Side-chain swaps in a nanobody against a plasmid stabilization system protein

The target is a plasmid stabilization system protein from Hyphomicrobiales, possibly a single domain of it: MKLLVAEAAQADLQRLHTFLSDVNLESAHRAVAAITNAIDSLDLFPDRGRPSPIPFIRELIVPFGSSNYVVRYTHNAERDELIVLRIWHGRESRE

The starting nanobody is: QVQLQESGGGLVQAGGSLRLSCAASGRTSGIKIMGWFRQAPGKEREFVAAVELRVGLTYYADSVKGRFTISRDNAKNTVFLQMNSLKPEDTAVYYCAGSDRSDIETFRARPDYWGKGTQVTVSS

This is the structural model for those sequences.
């Protein structure tokens, strides 16, 4: 399966890492690792994210501490392709 | 097995630039972080820069921030280190390194794979 991370999602993760690093560097590293490991799991389980209101778009919830991160992605089974579109913190409510 | 091959080292005057390349070959599908360390004569090997290959997040040692840029070419399993504004203190053997884990602290402490190194010499 071909798994791609869109530029917007890469920028999202850089922003999250920078924000968390200003608060606690160790937590920033653990959060990034948790998100990256969750994205890696989609190689084996591409449909584990929940369906979203937008057709063909799924959201993978990544628990972290008392909150979570959301990985929004699309999976095209015919092309065997998965594209990570956006990443955000559950309390940010950013679209 | 994984093999890492560096290139692009050489001699350059202070203030100059060099671009290092590291190509990964072999069973590369498990590599999650690639990056660079350096070792000056008589000193311990130190971390320089790394990039997480899936999501593209980059990390830099404080001594090189703003001067060095790490990047990757996913299609070629290759990472690059663009070194600008070089100083004599940057003189070292530069080693490519890789890790099967996505945790940067583990990469900084104990990468899984090492290249043979390439000499960078910055003259004043």
């Amino acid at each position: 399966m071909k798994l791609l991370v869109a530029e917007a999602a890469q920028a999202d993760l850089q922003r999250l890492h920078t924000f968390l690093s200003d608060v606690n560097l160790e937590s920033a590293h653990r959060a990034v690792a948790a998100i990256t490991n969750a994205i890696d799991s989609l190689d084996l389980f591409p449909d584990r994210g929940r369906p979203s209101p937008i057709p063909f778009i799924r959201e993978l919830i990544v628990p972290f501490g008392s909150s979570n991160y959301v990985v929004r992605y699309t999976h095209n089974a015919e092309r065997d392709e998965l594209i990570v579109l956006r990443i955000w913190h559950g309390r940010e409510s950013r679209e | 097995q994984v093999q890492l091959q560096e290139s692009g080292g050489g001699l350059v005057q202070a203030g100059g630039s060099l671009r290092l390349s590291c190509a990964a070959s072999g069973r590369t599908s498990g590599i999650k972080i690639m990056g660079w360390f350096r070792q000056a004569p008589g000193k311990e090997r130190e971390f320089v820069a790394a990039v997480e290959l899936r999501v593209g997040l980059t990390y830099y040692a404080d001594s090189v921030k703003g001067r060095f840029t790490i990047s990757r070419d996913n299609a070629k399993n290759t990472v690059f280190l663009q070194m600008n504004s070089l100083k004599p203190e940057d003189t070292a053997v530069y080693y490519c390194a890789g890790s099967d884990r996505s945790d940067i602290e583990t990469f900084r402490a104990r990468p899984d794979y090492w290249g043979k190194g390439t000499q960078v010499t910055v003259s004043s």

The site is mostly helical, running from target Gln10 to Asp43, with Leu3 and Val5 contributed by a strand. The nanobody meets it with all three binding loops: Lys32 from CDR1, Arg54, Val55, Leu57 and Tyr59 from CDR2, and Ser102, Ile104 and Glu105 from CDR3. Numbering is sequential along each chain and follows no antibody scheme. All structures and binding changes are computed, and none is confirmed by measurement. Each step alters the working design, the best so far, and swaps always refer to nanobody residues.

The first step changes aspartate 103 to asparagine and glutamate 105 to aspartate. Asp103 has no steady target contact, while Glu105 hydrogen-bonds to and packs against target His29. The variant is predicted to bind far more strongly, and both swaps are kept. Asp105 retains both interactions, Asn103 grazes target His29, Arg30 and Ala33, and nanobody Ser102 gains contact with that alanine. A shorter acid may let the loop sit closer, but neither swap can be credited alone.

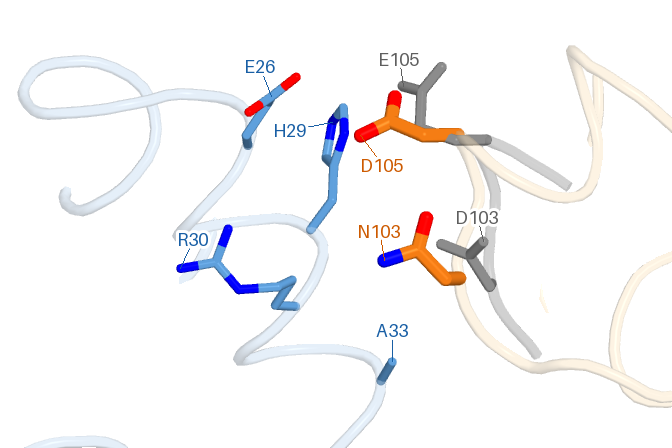
Aspartate 103 to asparagine and glutamate 105 to aspartate near target His29, Arg30 and Ala33, with old side chains gray, new ones orange and target residues blue. Only one of the repeated predictions is pictured each time, with dashes for its possible hydrogen bonds; the text counts only contacts that most of the models share.

Next come arginine 54 to methionine and aspartate 105 to serine. Arg54 forms salt bridges with target Asp40 and Asp43 and packs on Leu3, Val5 and Ile39; Asp105 holds target His29. The computed outcome, relative to the working design, is a large loss. Met54 lies against target Thr36, Ile39 and Asp40 without salt bridges, and Ser105 keeps only its hydrogen bond. Either change could be responsible.

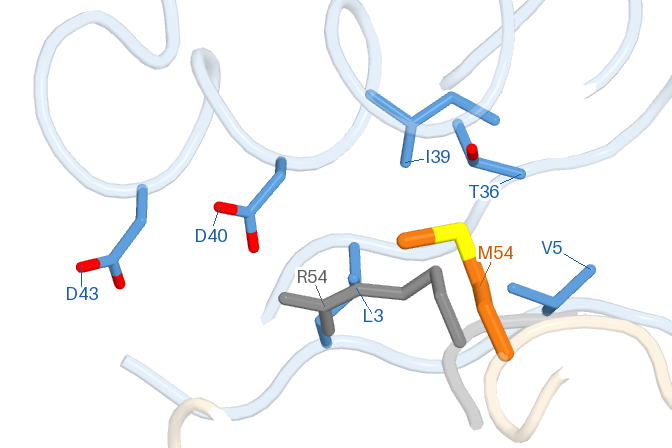
Arginine 54 to methionine, with target Leu3, Val5, Ile39, Asp40 and Asp43.

Changing aspartate 105 to valine tests the same partner of target His29 by itself. This appears in the model to hurt binding badly. Valine still packs on the histidine but cannot hydrogen-bond to it, suggesting that packing alone is insufficient.

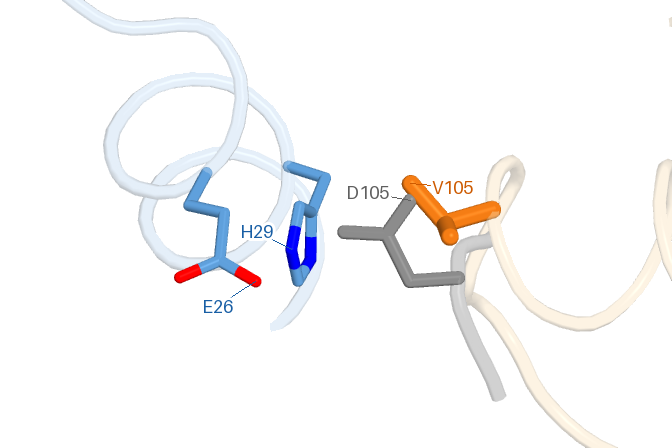
Aspartate 105 to valine, with target Glu26 and His29.

The next step pairs arginine 54 to tyrosine with leucine 57 to glutamate. The arginine bridges the two target aspartates, and the leucine rests on target Gln14, His17 and Val32. The variant is expected to bind far less strongly than the working design. No reliable binding pose emerges. Removing a charge pair and putting an acid in a packed position are both plausible causes.

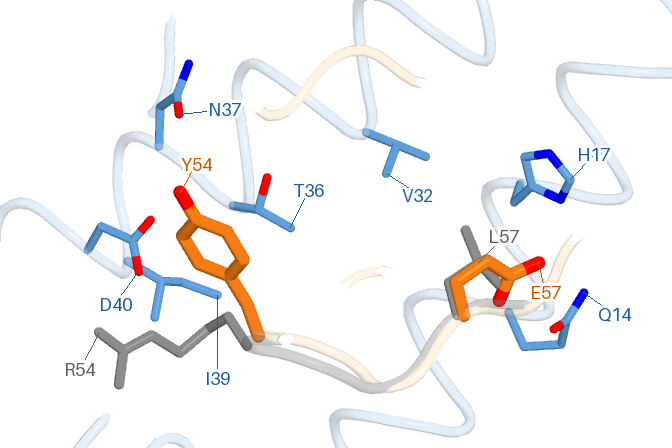
Arginine 54 to tyrosine and leucine 57 to glutamate, overlaid on the earlier pose, with target Gln14, His17, Val32 and Asp40.

Serine 102 to asparagine alters a residue that touches target Ala33 and hydrogen-bonds to Asn37. The predicted result is a gain, and Asn102 joins the working design. It keeps the bond to target Asn37, adds one to Asp40 and packs on Thr36. The longer amide probably helps by reaching both polar partners at once.

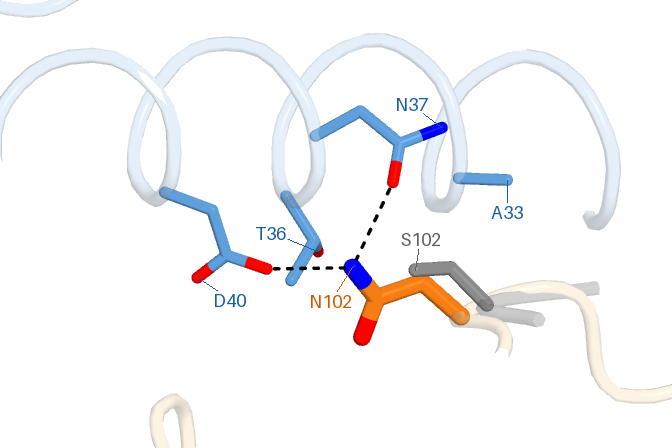
Serine 102 to asparagine, with target Ala33, Thr36, Asn37 and Asp40.

Isoleucine 104 to valine trims a side chain that lies against target His29. The swap looks neutral for predicted binding, so Ile104 stays. Valine makes the same contact, implying that the extra carbon contributes little.

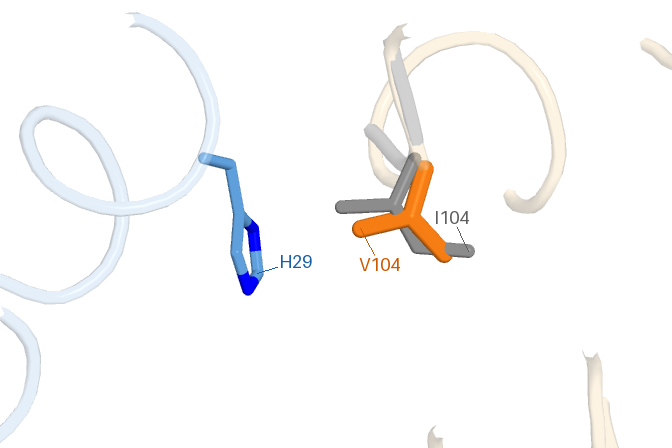
Isoleucine 104 to valine, with target His29.

Valine 55 to serine replaces the residue packed against target Leu13. The modelled variant binds less strongly than the working design. Serine only brushes target Val5, Gln10, Leu13 and Thr36, and its small polar side chain is probably a poor match for the leucine.

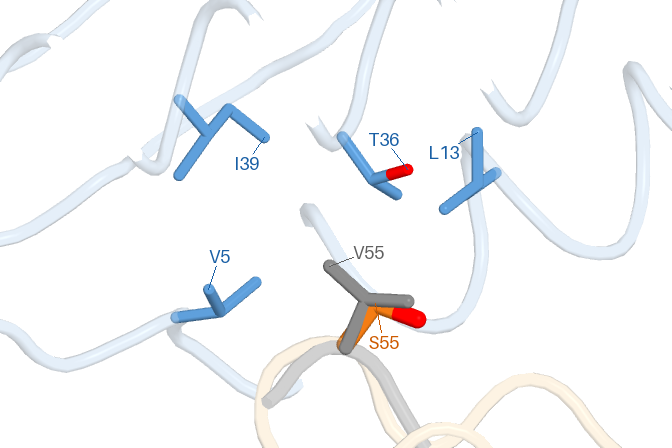
Valine 55 to serine, with target Val5, Leu13, Thr36 and Ile39.

Aspartate 105 to serine, at the contact with target His29, now runs alone. Against the working design, the computed outcome is a large loss. The hydrogen bond survives but the packing does not, and nanobody Asn102 loses target Thr36 and Asp40, although CDR2 gains some contacts. With the valine result, this suggests that position 105 needs both bonding and packing, and perhaps the negative charge.

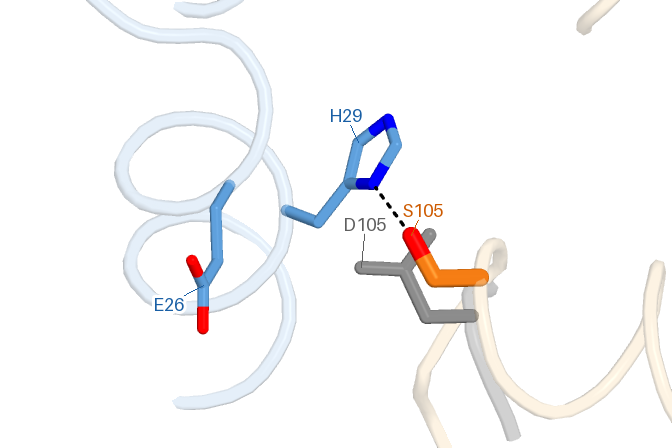
Aspartate 105 to serine, with target Glu26 and His29.

Another step combines valine 55 to serine with asparagine 102 to serine. Val55 packs on target Leu13, while Asn102 engages target Thr36, Asn37 and Asp40. The pair is predicted to weaken binding sharply. Ser55 hardly reaches the leucine, and Ser102 returns to target Ala33 and Asn37 without bonding to Asp40. Serine has already fared worse at each position separately, so the costs probably add.

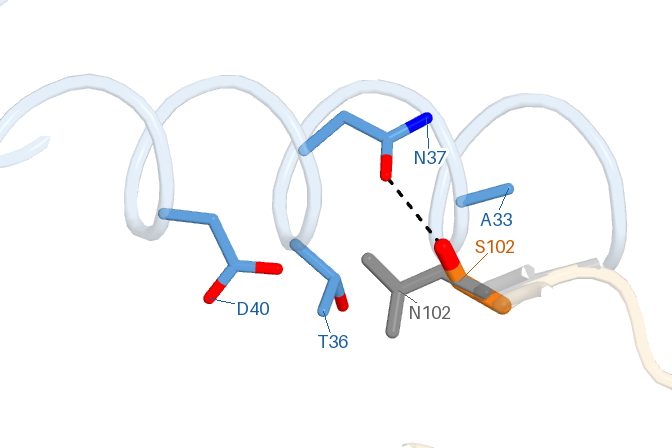
Asparagine 102 to serine, with target Ala33, Thr36, Asn37 and Asp40.

Arginine 54 to tyrosine is then paired with threonine 58 to serine. Arg54 contacts target Leu3, Asp40 and Asp43, whereas Thr58 only skims target Gln14. Binding is expected to be much weaker than for the working design. Tyr54 just grazes target Val5 and Asp40, and Ser58 has no steady contact, though nanobody Arg72 gains a hydrogen bond to target Gln10. The missing salt bridges are the likelier cause, but the swaps are not separated.

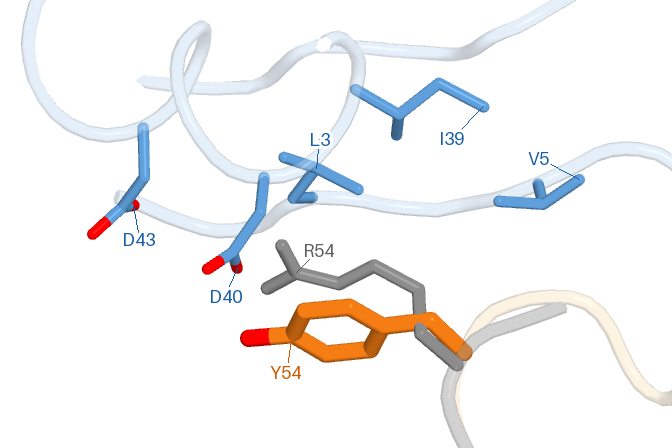
Arginine 54 to tyrosine, with target Leu3, Val5, Asp40 and Asp43.

Arginine 54 to phenylalanine changes that partner of target Asp40 and Asp43 on its own. The predicted outcome is a large loss, with no dependable pose. Every uncharged replacement so far appears in a much weaker variant, which points to a need for positive charge beside the two acids.

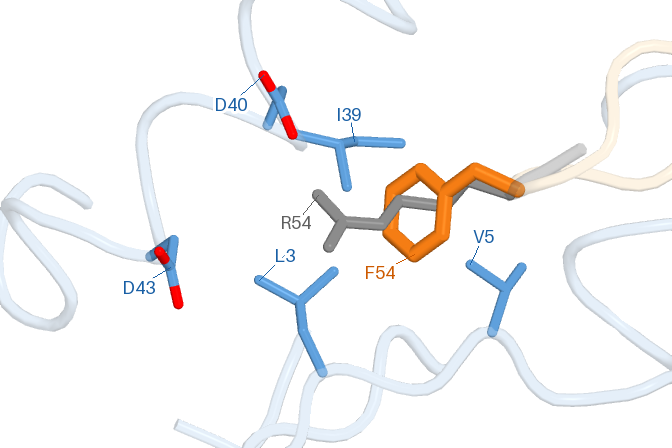
Arginine 54 to phenylalanine, with target Leu3, Val5, Asp40 and Asp43.

Isoleucine 104 to proline revisits the nonpolar contact with target His29. In the model, this hurts binding severely. Proline still packs on the histidine, but nanobody Asn102 loses its bond to target Asp40. Since valine is tolerated, the likely problem is proline's constraint on the loop backbone.

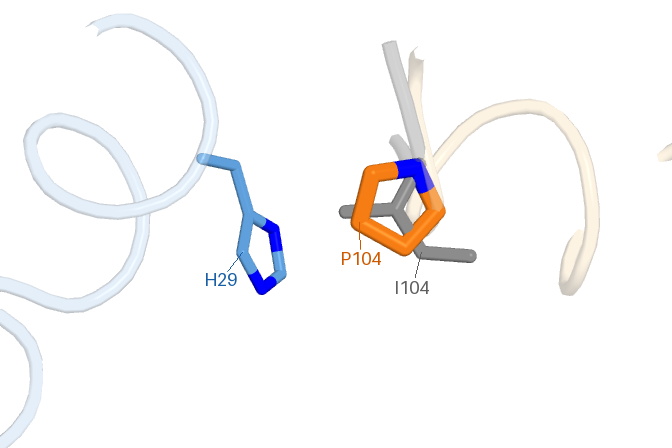
Isoleucine 104 to proline, with target His29.

Tyrosine 59 to aspartate replaces a ring that lies against target His17. The variant is predicted to bind far less strongly than the working design. Asp59 makes no steady contact. Other CDR2 residues gain contacts, but nanobody Asn102 loses both hydrogen bonds and Ile104 leaves target His29. The ring may therefore help position the whole nanobody.

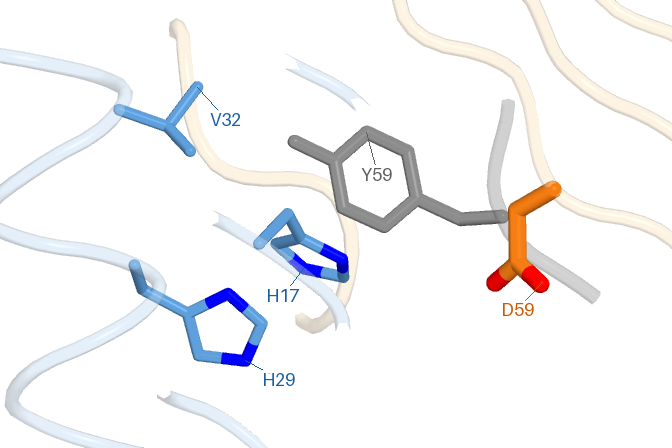
Tyrosine 59 to aspartate, with target His17, His29 and Val32.

Threonine 58 to leucine comes with tyrosine 59 to phenylalanine; the old residues skim target Gln14 and pack on target His17, respectively. The computed result is a loss. Both contacts persist and CDR2 gains others, while nanobody Asn102 loses target Thr36 and Asp40. The local contacts do not explain this shift or show which swap causes it.

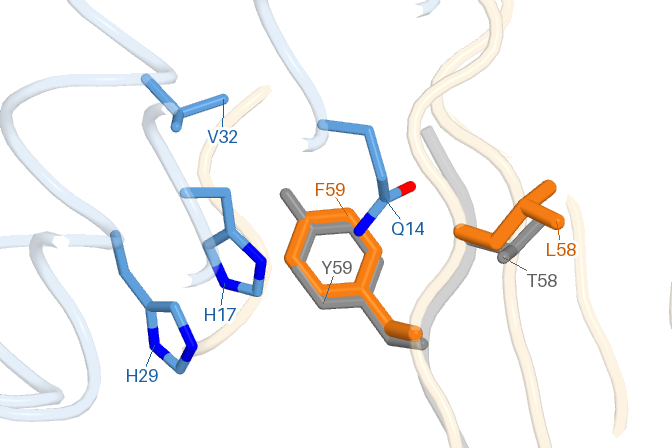
Threonine 58 to leucine and tyrosine 59 to phenylalanine, with target Gln14 and His17.

Leucine 57 to histidine changes the side chain nestled among target Gln14, His17 and Val32. This is predicted to weaken binding greatly, and the variant has no trustworthy pose. Together with the glutamate-containing variant, it suggests that this spot suits a nonpolar side chain of leucine's shape.

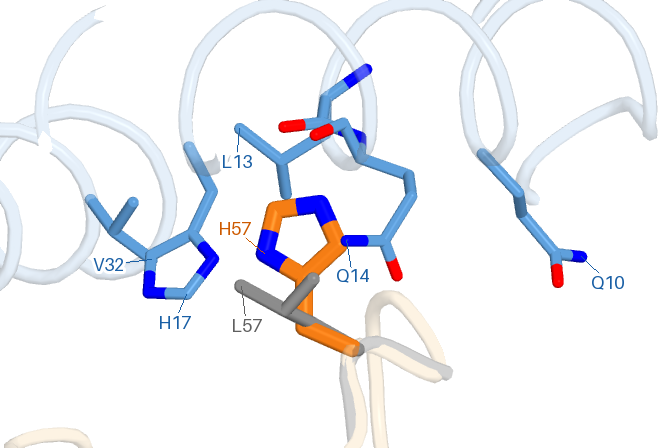
Leucine 57 to histidine, overlaid on the earlier pose, with target Leu13, Gln14, His17 and Val32.

Aspartate 105 to phenylalanine puts a ring where the acid bonds to and packs on target His29. The modelled variant binds much less strongly than the working design. Phe105 packs on target Glu26 and His29 without a hydrogen bond, and nanobody Asn102 again loses target Asp40. Added bulk apparently cannot replace the carboxylate.

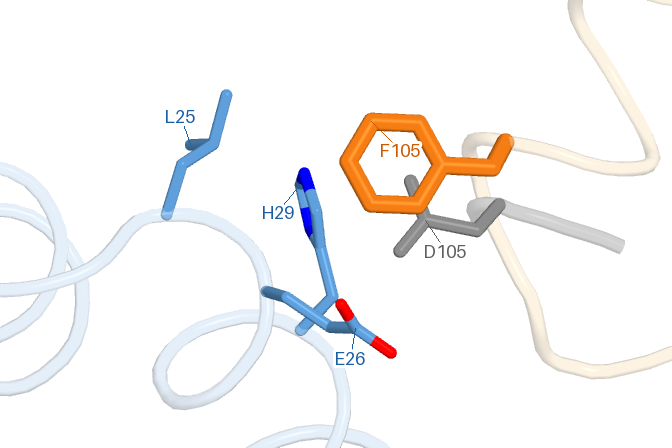
Aspartate 105 to phenylalanine, with target Leu25, Glu26 and His29.

Glutamate 52 to asparagine shortens and neutralizes a residue that hydrogen-bonds to target Thr36. The predicted outcome is a gain, and the swap is kept. Asn52 only grazes the threonine, so its contacts do not explain the improvement. Removing a partly buried charge is one possibility.

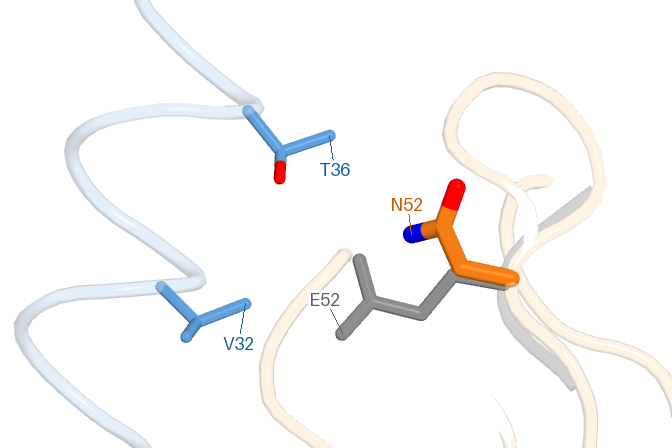
Glutamate 52 to asparagine, with target Val32 and Thr36.

The best design overall carries Asn52, Asn102, Asn103 and Asp105. It has a confidently modelled interface and is predicted to bind far more strongly than the starting nanobody. Its sequence is: QVQLQESGGGLVQAGGSLRLSCAASGRTSGIKIMGWFRQAPGKEREFVAAVNLRVGLTYYADSVKGRFTISRDNAKNTVFLQMNSLKPEDTAVYYCAGSDRNNIDTFRARPDYWGKGTQVTVSS

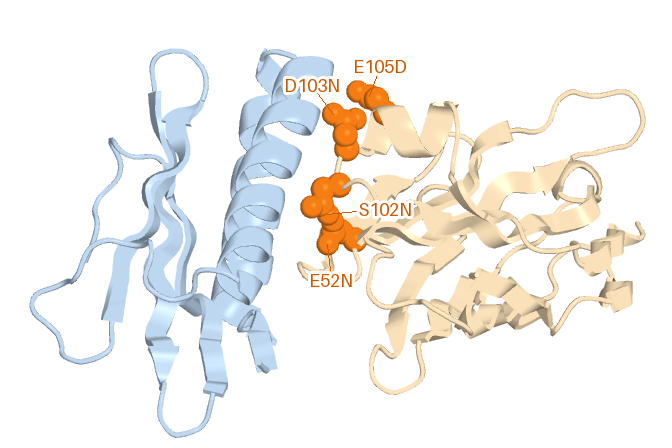
The final complex, with the target pale blue, the nanobody pale orange and side chains that differ from the start as orange spheres.

For this target, the predictions favor positive charge facing its Asp40 and Asp43, supplied by nanobody Arg54 and by the untested Lys32, which pairs with Asp40. They favor nonpolar packing from Val55 on target Leu13 and from Leu57 among target Gln14, His17 and Val32, with Tyr59 against His17. In CDR3, they favor asparagine at 102 to bridge target Asn37 and Asp40, and isoleucine or valine at 104 plus aspartate at 105 to hold target His29. Asparagine is preferred to glutamate at nanobody position 52, while the benefit of Asn103 is not separated from that of Asp105. The swaps to avoid are uncharged residues at 54 or 105, polar residues at 55 or 57, aspartate at 59 and proline at 104.